The target is endoribonuclease YbeY from Planctomycetia, a member of a family involved in ribosomal RNA maturation. Its site here is a stretch of beta sheet flanked by a helix and a loop, and the binder is an antibody Fv.

Target sequence: MNPTDDQDLEFEDEAEGPPLEDFEVDVSDSQTHVPIDPQAARRLVETVLRGEGVAAASISLAFVDDPTIHRVNREYLDHDEPTDVISFVLSDEGDDRLSGELVVSTQTAARVASEVGAEPWNEVALYLVHGLLHLCGCDDLDEASAAEMRAREAAALARAGLANPFPLAAGPRPAP

Starting design: VH: QVQLQESGPGLVKPSETLSLTCTVSGFSISGSAWHWVRQAPGKGLEWLGVISSSGSTSYNTPFTSRLTISVDTSKNQFSLKLSSVTAADTAVYYCARQRSIAILHWGQGTLVTVSS VL: EIVLTQSPDFQSVTPKEKVTITCRASQSDTFYLHWYQQKPDQSPKLLIKHASTLQSGIPSRFSGSGSGTDFTLTINSLEAEDAATYYCQQSLLSSVTFGQGTKLEIK

Folding the sequences together gives this model.
């Protein structure tokens, strides 16, 4: 009987769960409006967060339709209105590891992308960047902070090699 | 490390008010939704209610006339009051934290017995 | 109100077997359906969120599936430590509901 070196490592990793990577990104996709490549989404999250000086993070991404995100906004944030992205901060001040969940409407992204002539993925990416910047502590509640948010969105998309959709799609959003 | 700890009397007389407090340590109580869930001996989980980060409450229908959930941010605590208790209210009571769509953090639970 | 009905209520299982637990929801909502494990004398622990997304730190032998109103939790090679009660949950904040639970015992 020959020893099998790789099987012990595979069992240990699966049975006990591995140590956390610097960036962990989970993707939940429950919609059909925009095709989502999970690896592209993970790379975008890492690119944005590294650009913001984040060393470690656990991010959960959920891609949903408009009815679902509307209910989340109403039920969890007490806002009865449509929205494109919602961010839930899961880490506390002083934690070494940034943690959060983003809920993104790909149905809104597809509609807006069609209206402005952008690629649907670039619109989704803008929503992801917007949500990630909120997790990093940026807001867009006044004119100055909204301008800073837009500048950081543009810089992040550029670092990721993605075209920035027309700003109307990235305009003011309800805060989470 | 996140810790939630339920506290309160382990024995309550019928018709009285059951009062529990959940003390949160390791992070601020602000910015989360806070649940109470109970489990009668040998039975399943029963959701009692939630207080949202905005202070809005929602209660499970059988409890709407008897249940109050409140937050004391100065003590980093939230609490449960359940009035007019009977033996059917005997259970382990859990507090729980929700910051996203699912509940991630649960207290250890405390048994409350309703008995003369 | 949303009703969650689990099946079976109880199952006696042999280690290394594949185990399937079902949850039927009175309304369709994959995004809000989650699974919890409760070992004896312990608090519940989140296993799976959004019907199929495995929570960080949970062994890969656990998986979730389902759409519409029918959802399944699968344990692909049961371990002795998996002896527990399993609950599905629907988490509309204004109306949170748990299934009645499925108790697994190792035999």
């Amino acid at each position: 009987m020959n020893p099998t070196d790789d099987q012990d490592l595979e069992f240990e990793d699966e049975a006990e769960g591995p140590p956390l990577e610097d960036f962990e990104v989970d993707v939940s996709d429950s919609q059909t409006h925009v095709p989502i490549d999970p690896q592209a989404a993970r790379r975008l999250v890492e690119t944005v967060l590294r650009g913001e000086g984040v060393a470690a993070a656990s991010i959960s991404l959920a891609f949903v339709d408009d009815p679902t995100i509307h209910r989340v906004n109403r039920e969890y944030l007490d806002h009865d209105e449509p929205t494109d992205v919602i961010s839930f901060v899961l880490s506390d001040e002083g934690d070494d590891r940034l943690s959060g969940e983003l809920v993104v409407s790909t149905q809104t992204a597809a509609r807006v992308a069609s209206e402005v002539g952008a690629e649907p993925w670039n619109e989704v990416a803008l929503y992801l960047v917007h949500g990630l910047l909120h997790l990093c502590g940026c807001d867009d509640l006044d004119e100055a902070s909204a301008a800073e948010m837009r500048a950081r969105e543009a810089a992040a998309l550029a670092r990721a090699g993605l075209a920035n959709p027309f700003p109307l799609a990235a305009g003011p959003r309800p805060a989470p | 490390q996140v810790q939630l700890q339920e506290s309160g009397p382990g024995l309550v007389k019928p018709s009285e008010t059951l009062s529990l407090t959940c003390t949160v340590s390791g992070f601020s109580i602000s910015g989360s939704a806070w649940h109470w869930v109970r489990q009668a001996p040998g039975k399943g989980l029963e959701w009692l209610g939630v207080i949202s980060s905005s202070g809005s409450t929602s209660y499970n229908t059988p409890f709407t006339s008897r249940l109050t959930i409140s937050v004391d941010t100065s003590k980093n605590q939230f609490s449960l009051k359940l009035s007019s208790v009977t033996a059917a209210d005997t259970a382990v009571y859990y507090c729980a934290r929700q910051r996203s769509i699912a509940i991630l953090h649960w207290g250890q639970g405390t048994l409350v017995t309703v008995s003369s | 109100e949303i009703v969650l009905t689990q099946s079976p209520d109880f199952q006696s299982v042999t280690p290394k077997e594949k185990v399937t637990i079902t949850c039927r929801a009175s309304q369709s909502d994959t995004f809000y359906l989650h699974w919890y494990q409760q070992k004896p004398d312990q608090s519940p622990k989140l296993l799976i969120k959004h019907a199929s997304t495995l929570q960080s730190g949970i062994p890969s032998r656990f998986s979730g599936s389902g759409s519409g109103t029918d959802f399944t939790l699968t344990i692909n090679s049961l371990e002795a430590e998996d002896a527990a009660t399993y609950y599905c949950q629907q988490s509309l904040l204004s109306s949170v509901t748990f299934g009645q639970g499925t108790k697994l015992e190792i035999k």

All structures and outcomes are computed rather than measured, with each edit judged from a predicted model of the interface. Numbering runs sequentially along each chain, not by an antibody scheme.

At the start, light-chain Phe31 and heavy-chain Ile101 cover a hydrophobic patch between the target's sheet and helix. CDR-L3 meets the helix at target Glu75 and Tyr76, CDR-L2 lies over the sheet, and heavy-chain Arg97 and Arg99 pair with Asp92 in the target's loop.

Round 1 tries light-chain Lys49Arg, in the framework beside CDR-L2. Carrying this edit, the modelled complex appears far less stable than the starting design, which remains the running best. Lys49 hydrogen-bonds to target Ser60, whereas the arginine variant cannot be placed reliably. Since the charge is conserved, the broader guanidinium group may simply fit poorly against the sheet.

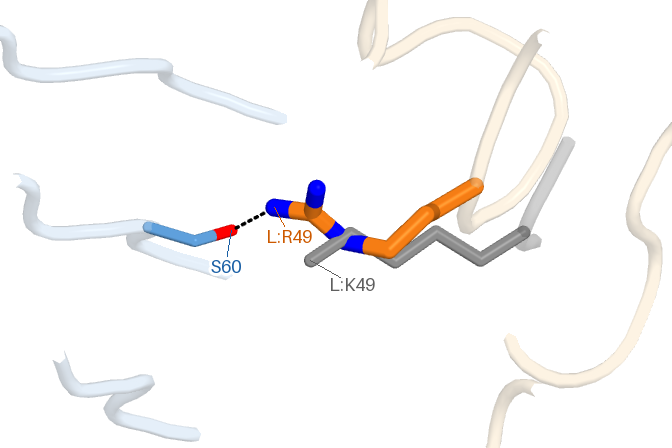
Light-chain Lys49Arg beside target Ser60, with the old side chain in gray, the new one in orange and the target residue in blue. Only one of the repeated predictions is pictured each time, with dashes for its possible hydrogen bonds; a bond that most other predictions lack is treated as absent in the text.

Round 2 combines heavy-chain Gln98Val and Ser100Met in CDR-H3. According to the prediction, this variant binds the target far worse than the running best. Gln98 only grazes target Tyr76, while Ser100 rests against target Phe88 and hydrogen-bonds to target Glu101. No dependable binding geometry emerges for the variant. A methionine side chain cannot donate that hydrogen bond, but either edit could be responsible.

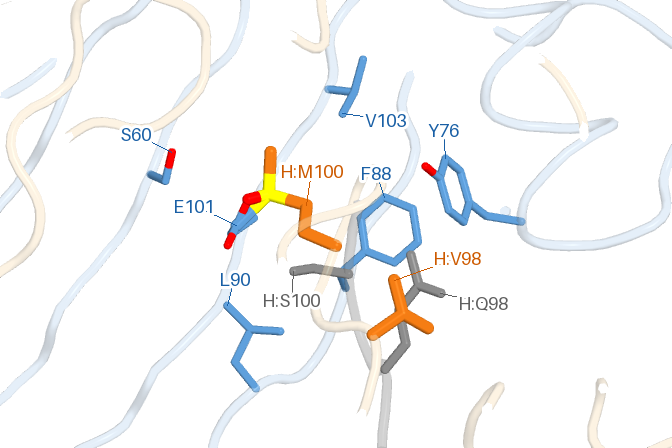
Heavy-chain Gln98Val and Ser100Met with target residues including Tyr76, Phe88 and Glu101.

Round 3 makes light-chain Leu93Arg in CDR-L3. The variant is predicted to bind less tightly than the running best. Leu93 lies against the ring of target Tyr76, and trading its compact hydrocarbon for a long, charged side chain plausibly spoils that fit. The new model is too uncertain to show where the arginine goes.

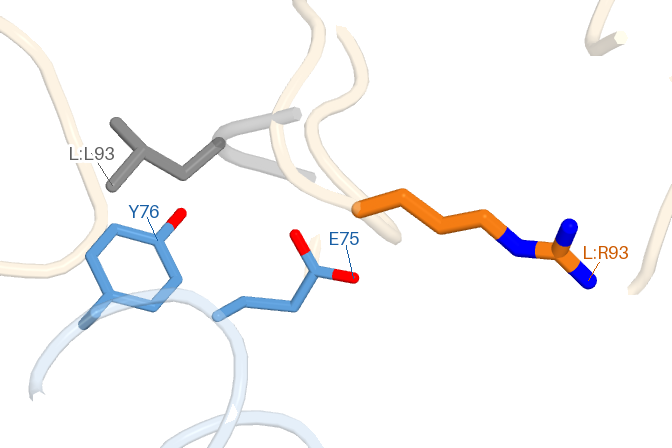
Light-chain Leu93Arg, laid onto the earlier design's pose, with target Glu75 and Tyr76.

Round 4 tests heavy-chain Ser100Tyr. With this edit, the predicted affinity falls far below that of the running best. Serine fits next to target Phe88 and Glu101, but the tyrosine variant finds no convincing placement. Together with the methionine variant, this suggests that the position has little room for a large side chain.

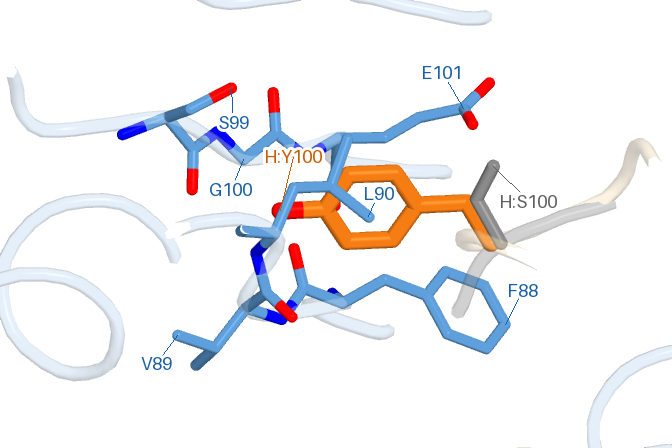
Heavy-chain Ser100Tyr, overlaid on the earlier design's pose, with target Phe88, Leu90 and Glu101.

Round 5 introduces light-chain Ser94His in CDR-L3. Carrying it, the computed complex appears far less stable than the running best. Ser94 hydrogen-bonds through its backbone to target Glu75, and the variant's contacts cannot be read with confidence. Histidine could in principle keep a backbone bond, so its bulk or the missing hydroxyl may be unsettling the loop.

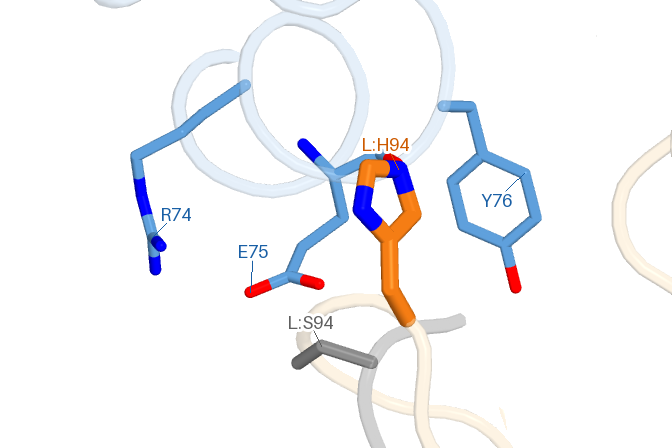
Light-chain Ser94His, superposed on the earlier design's pose, with target Arg74, Glu75 and Tyr76.

Round 6 tries light-chain Tyr32Phe in CDR-L1. According to the prediction, the variant binds far better than the running best, and the edit is carried forward. The tyrosine only skims target Thr68, Arg71, Val72 and Tyr76, whereas phenylalanine settles against the first three. The two differ by a hydroxyl, and removing it probably lets the ring approach the helix without crowding or burying a polar group.

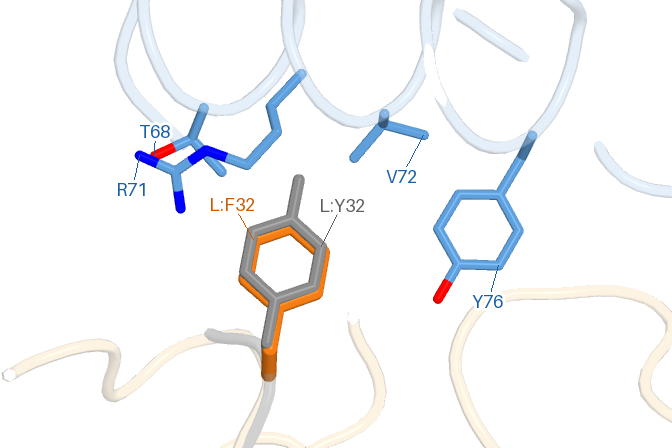
Light-chain Tyr32Phe with target Thr68, Arg71, Val72 and Tyr76.

Round 7 edits the neighbouring residue, light-chain Phe31Ile. The complex is predicted to hold together far less tightly than the running best. Phe31 spans Ala62, Val64 and Val103 on the target's sheet and Thr68 and Val72 on its helix. Isoleucine just brushes Val64 and Thr68. Hydrophobicity alone seems insufficient here, since covering the patch takes the reach and breadth of the ring.

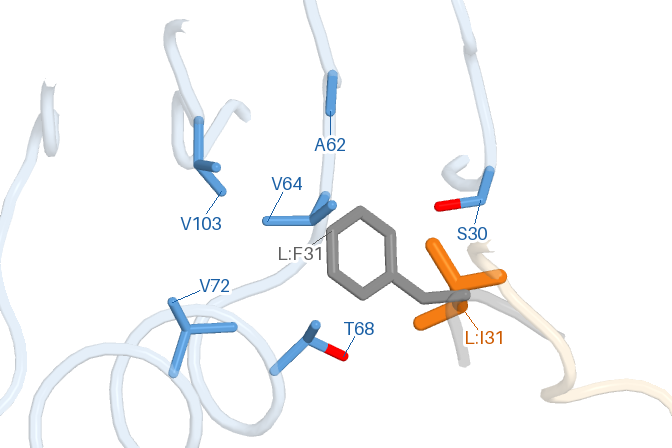
Light-chain Phe31Ile with target Ala62, Val64, Thr68, Val72 and Val103.

Round 8 makes light-chain Ser91Arg in CDR-L3. With it, the expected affinity drops steeply from that of the running best. The serine's backbone hydrogen-bonds to target Tyr76, and the arginine variant yields no trustworthy arrangement. A backbone this close to the target may leave no space for so long a side chain.

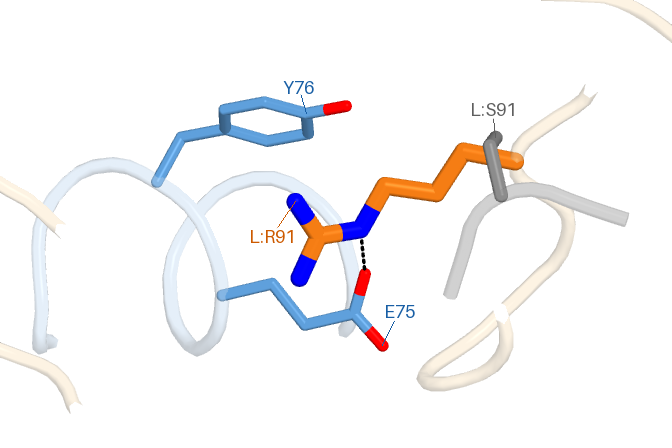
Light-chain Ser91Arg with target Glu75 and Tyr76.

Round 9 tests heavy-chain Ala33His in CDR-H1. Carrying this edit, the modelled complex appears more stable than the running best, so it is kept alongside light-chain Tyr32Phe. Alanine makes no lasting contact, while histidine reaches target Tyr76, leaning against it and hydrogen-bonding to its backbone. Imidazole offers both a flat face and a polar edge, which apparently outweigh the loss of a hydrogen bond from heavy-chain Gln98 to the same tyrosine.

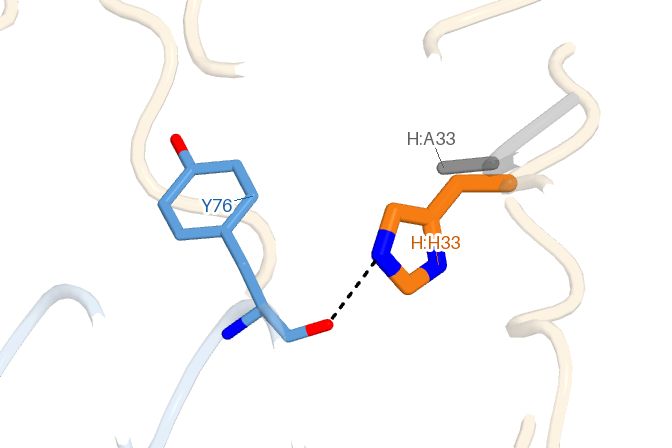
Heavy-chain Ala33His with target Tyr76.

Round 10 introduces heavy-chain Ile101Leu in CDR-H3. According to the prediction, the variant binds far worse than the running best. Isoleucine nestles among target Val72, Tyr76 and Phe88. Leucine keeps only Phe88 and adds a backbone hydrogen bond to target Glu101. The binder shifts, breaking the bond from heavy-chain Ser100 to that glutamate and parting light-chain Phe32 and His50 from target Thr68 and Ser28, respectively. The side chains are isomers, so the position of the branch seems to matter.

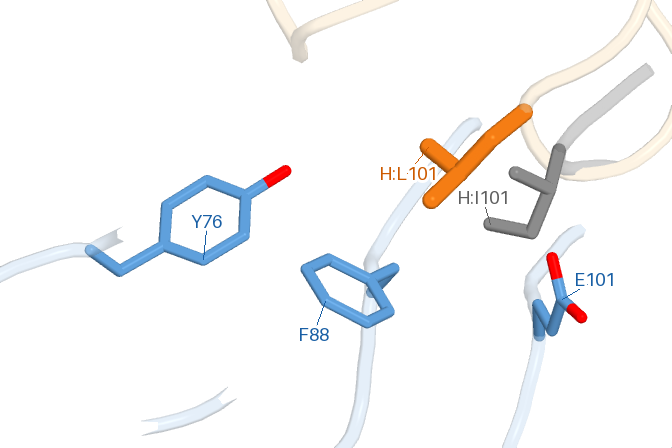
Heavy-chain Ile101Leu with target Tyr76, Phe88 and Glu101, the old binder laid onto the new pose.

Round 11 pairs light-chain Lys49Phe with Thr53Val in the adjoining CDR-L2. This variant is computed to bind far less tightly than the running best. Lys49 loses a salt bridge to target Asp26 and its bond to Ser60, and the phenylalanine lies against target Leu90 instead. Valine keeps threonine's contact with Asp26 and adds Ser60. The binder also moves, losing the salt bridges from heavy-chain Arg99 to target Asp92 and from light-chain Asp29 to target Arg71, while heavy-chain Ile101 leaves target Val72. Nonpolar groups probably suit this polar part of the sheet poorly, although neither edit is tested alone.

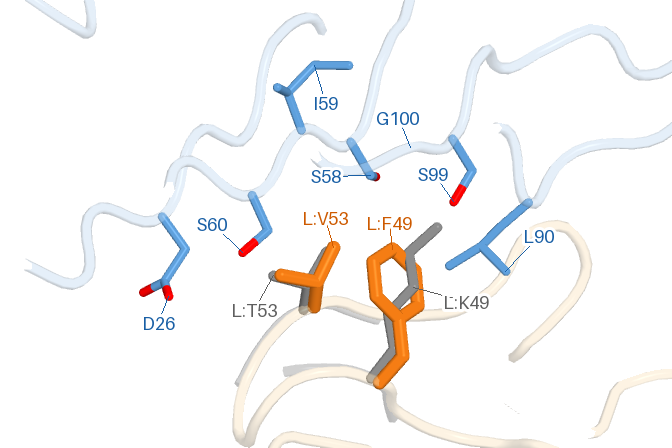
Light-chain Lys49Phe and Thr53Val with target Asp26, Ser60 and Leu90, the old binder overlaid on the new pose.

Round 12 tries light-chain Phe32Glu. With this edit, the predicted affinity falls sharply relative to the running best. The ring's packing against target Thr68, Arg71, Val72 and Tyr76 gives way to a hydrogen bond to Tyr76 and a negative charge near target Glu75. Heavy-chain Gln98 gains contact with Tyr76, but light-chain Ser91 loses its bonds to that residue and light-chain Leu92 leaves Glu75. Lost nonpolar contact and charge repulsion likely both contribute.

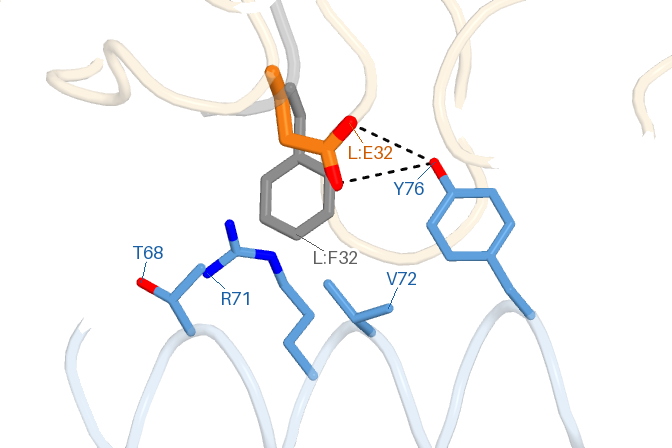
Light-chain Phe32Glu with target Thr68, Arg71, Val72 and Tyr76.

Round 13 combines heavy-chain Phe27Leu in CDR-H1 with light-chain Ser94Gly. Carrying both, the modelled complex appears less stable than the running best. Phe27 makes only glancing contact with target Asp92, whereas Ser94 bonds to target Glu75 through both backbone and side chain. Neither replacement holds a steady contact. Heavy-chain Gln98 and light-chain Leu93 gain packing at the helix, but light-chain Phe31 and Leu92 lose some there, and heavy-chain Arg99 loses its bond to the backbone of target Val89. The missing serine hydroxyl is a plausible cause, though the edits are not separated.

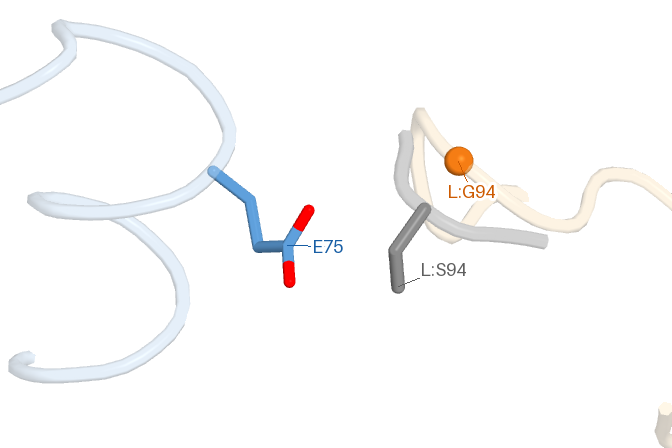
Light-chain Ser94Gly with target Glu75.

Round 14 makes heavy-chain Arg99Pro and Leu104Tyr in CDR-H3. According to the prediction, the variant binds better than the running best, and both edits are carried forward. Proline retains arginine's contact with target Leu90 but gives up its salt bridge to Asp92 and its bond to the Val89 backbone. Where Leu104 has no consistent partner, tyrosine lies against target Leu90 and Glu101 and hydrogen-bonds to the latter.

Elsewhere, heavy-chain Phe27 gains contact with target Ser91, and light-chain Lys49 forms a salt bridge with target Glu101 as light-chain His50 loses its bond there. Heavy-chain Arg97 releases target Asp92, and light-chain Phe32 leaves target Thr68. The tyrosine's reach, a loop stiffened by proline, or both could explain the gain, so the credit belongs to the pair.

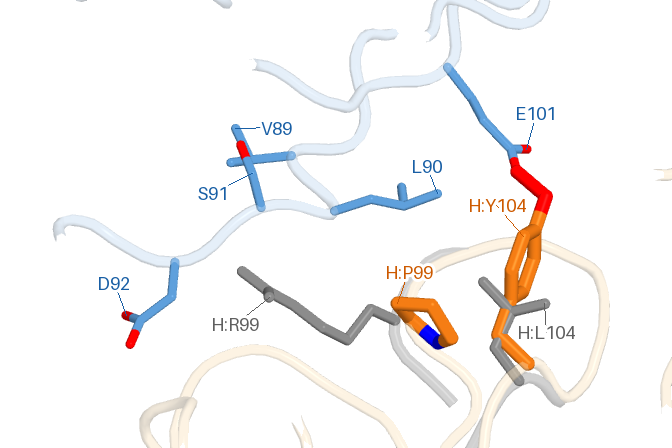
Heavy-chain Arg99Pro and Leu104Tyr with target Val89, Leu90, Ser91, Asp92 and Glu101.

Round 15 tests heavy-chain Pro99Asp. The variant is predicted to bind less tightly than the running best. Proline sits against target Leu90, whereas aspartate scarcely reaches Leu90 or Phe88, although heavy-chain Ser100 gains packing with target Glu101. Both proline and arginine offer the leucine a hydrocarbon surface, which a short, charged side chain probably cannot match.

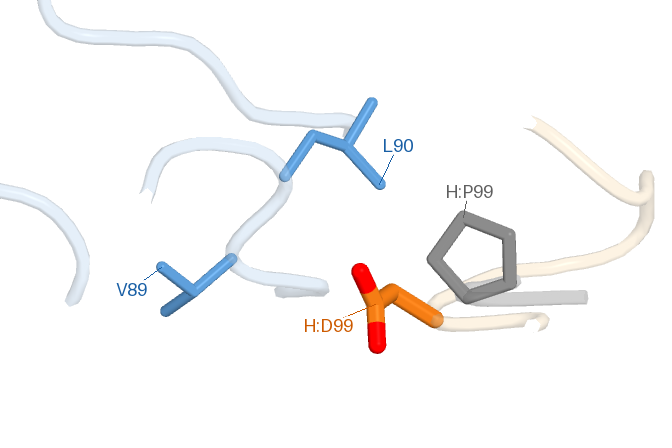
Heavy-chain Pro99Asp with target Val89 and Leu90.

The best design overall comes from round 14 and carries light-chain Tyr32Phe with heavy-chain Ala33His, Arg99Pro and Leu104Tyr. Its interface is confidently modelled, and it is predicted to bind far better than the start.

Final design: VH: QVQLQESGPGLVKPSETLSLTCTVSGFSISGSHWHWVRQAPGKGLEWLGVISSSGSTSYNTPFTSRLTISVDTSKNQFSLKLSSVTAADTAVYYCARQPSIAIYHWGQGTLVTVSS VL: EIVLTQSPDFQSVTPKEKVTITCRASQSDTFFLHWYQQKPDQSPKLLIKHASTLQSGIPSRFSGSGSGTDFTLTINSLEAEDAATYYCQQSLLSSVTFGQGTKLEIK

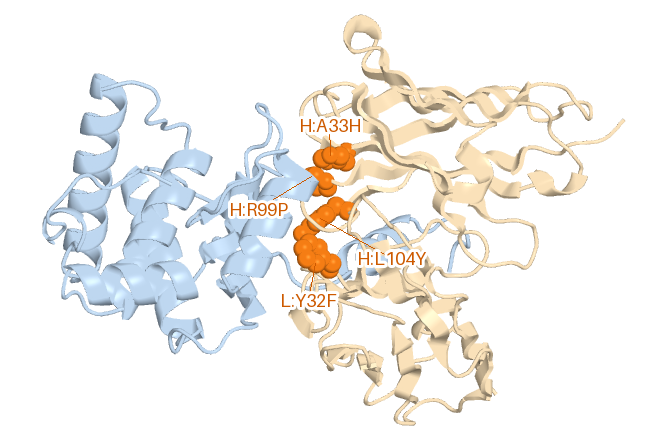
The whole final complex, with the target in pale blue, the binder in pale orange and the side chains that differ from the start as orange spheres.

Against this target, the predictions favor a closely fitted hydrophobic core: phenylalanine at light-chain 31 spanning sheet and helix, another at light-chain 32 on the helix, and isoleucine at heavy-chain 101 among target Val72, Tyr76 and Phe88. Around it, they favor rings that both pack and hydrogen-bond, with heavy-chain His33 at target Tyr76 and heavy-chain Tyr104, accompanied by Pro99, at target Leu90 and Glu101. The polar contacts appear best served by light-chain Lys49, facing target Asp26, Ser60 and Glu101, and by small serines at heavy-chain 100 and light-chain 91 and 94. The predictions disfavor enlarging those serines, placing acid at light-chain 32 or heavy-chain 99, and replacing light-chain Leu93 with arginine. Even conservative swaps, such as leucine at heavy-chain 101 or arginine at light-chain 49, are expected to cost a great deal of affinity.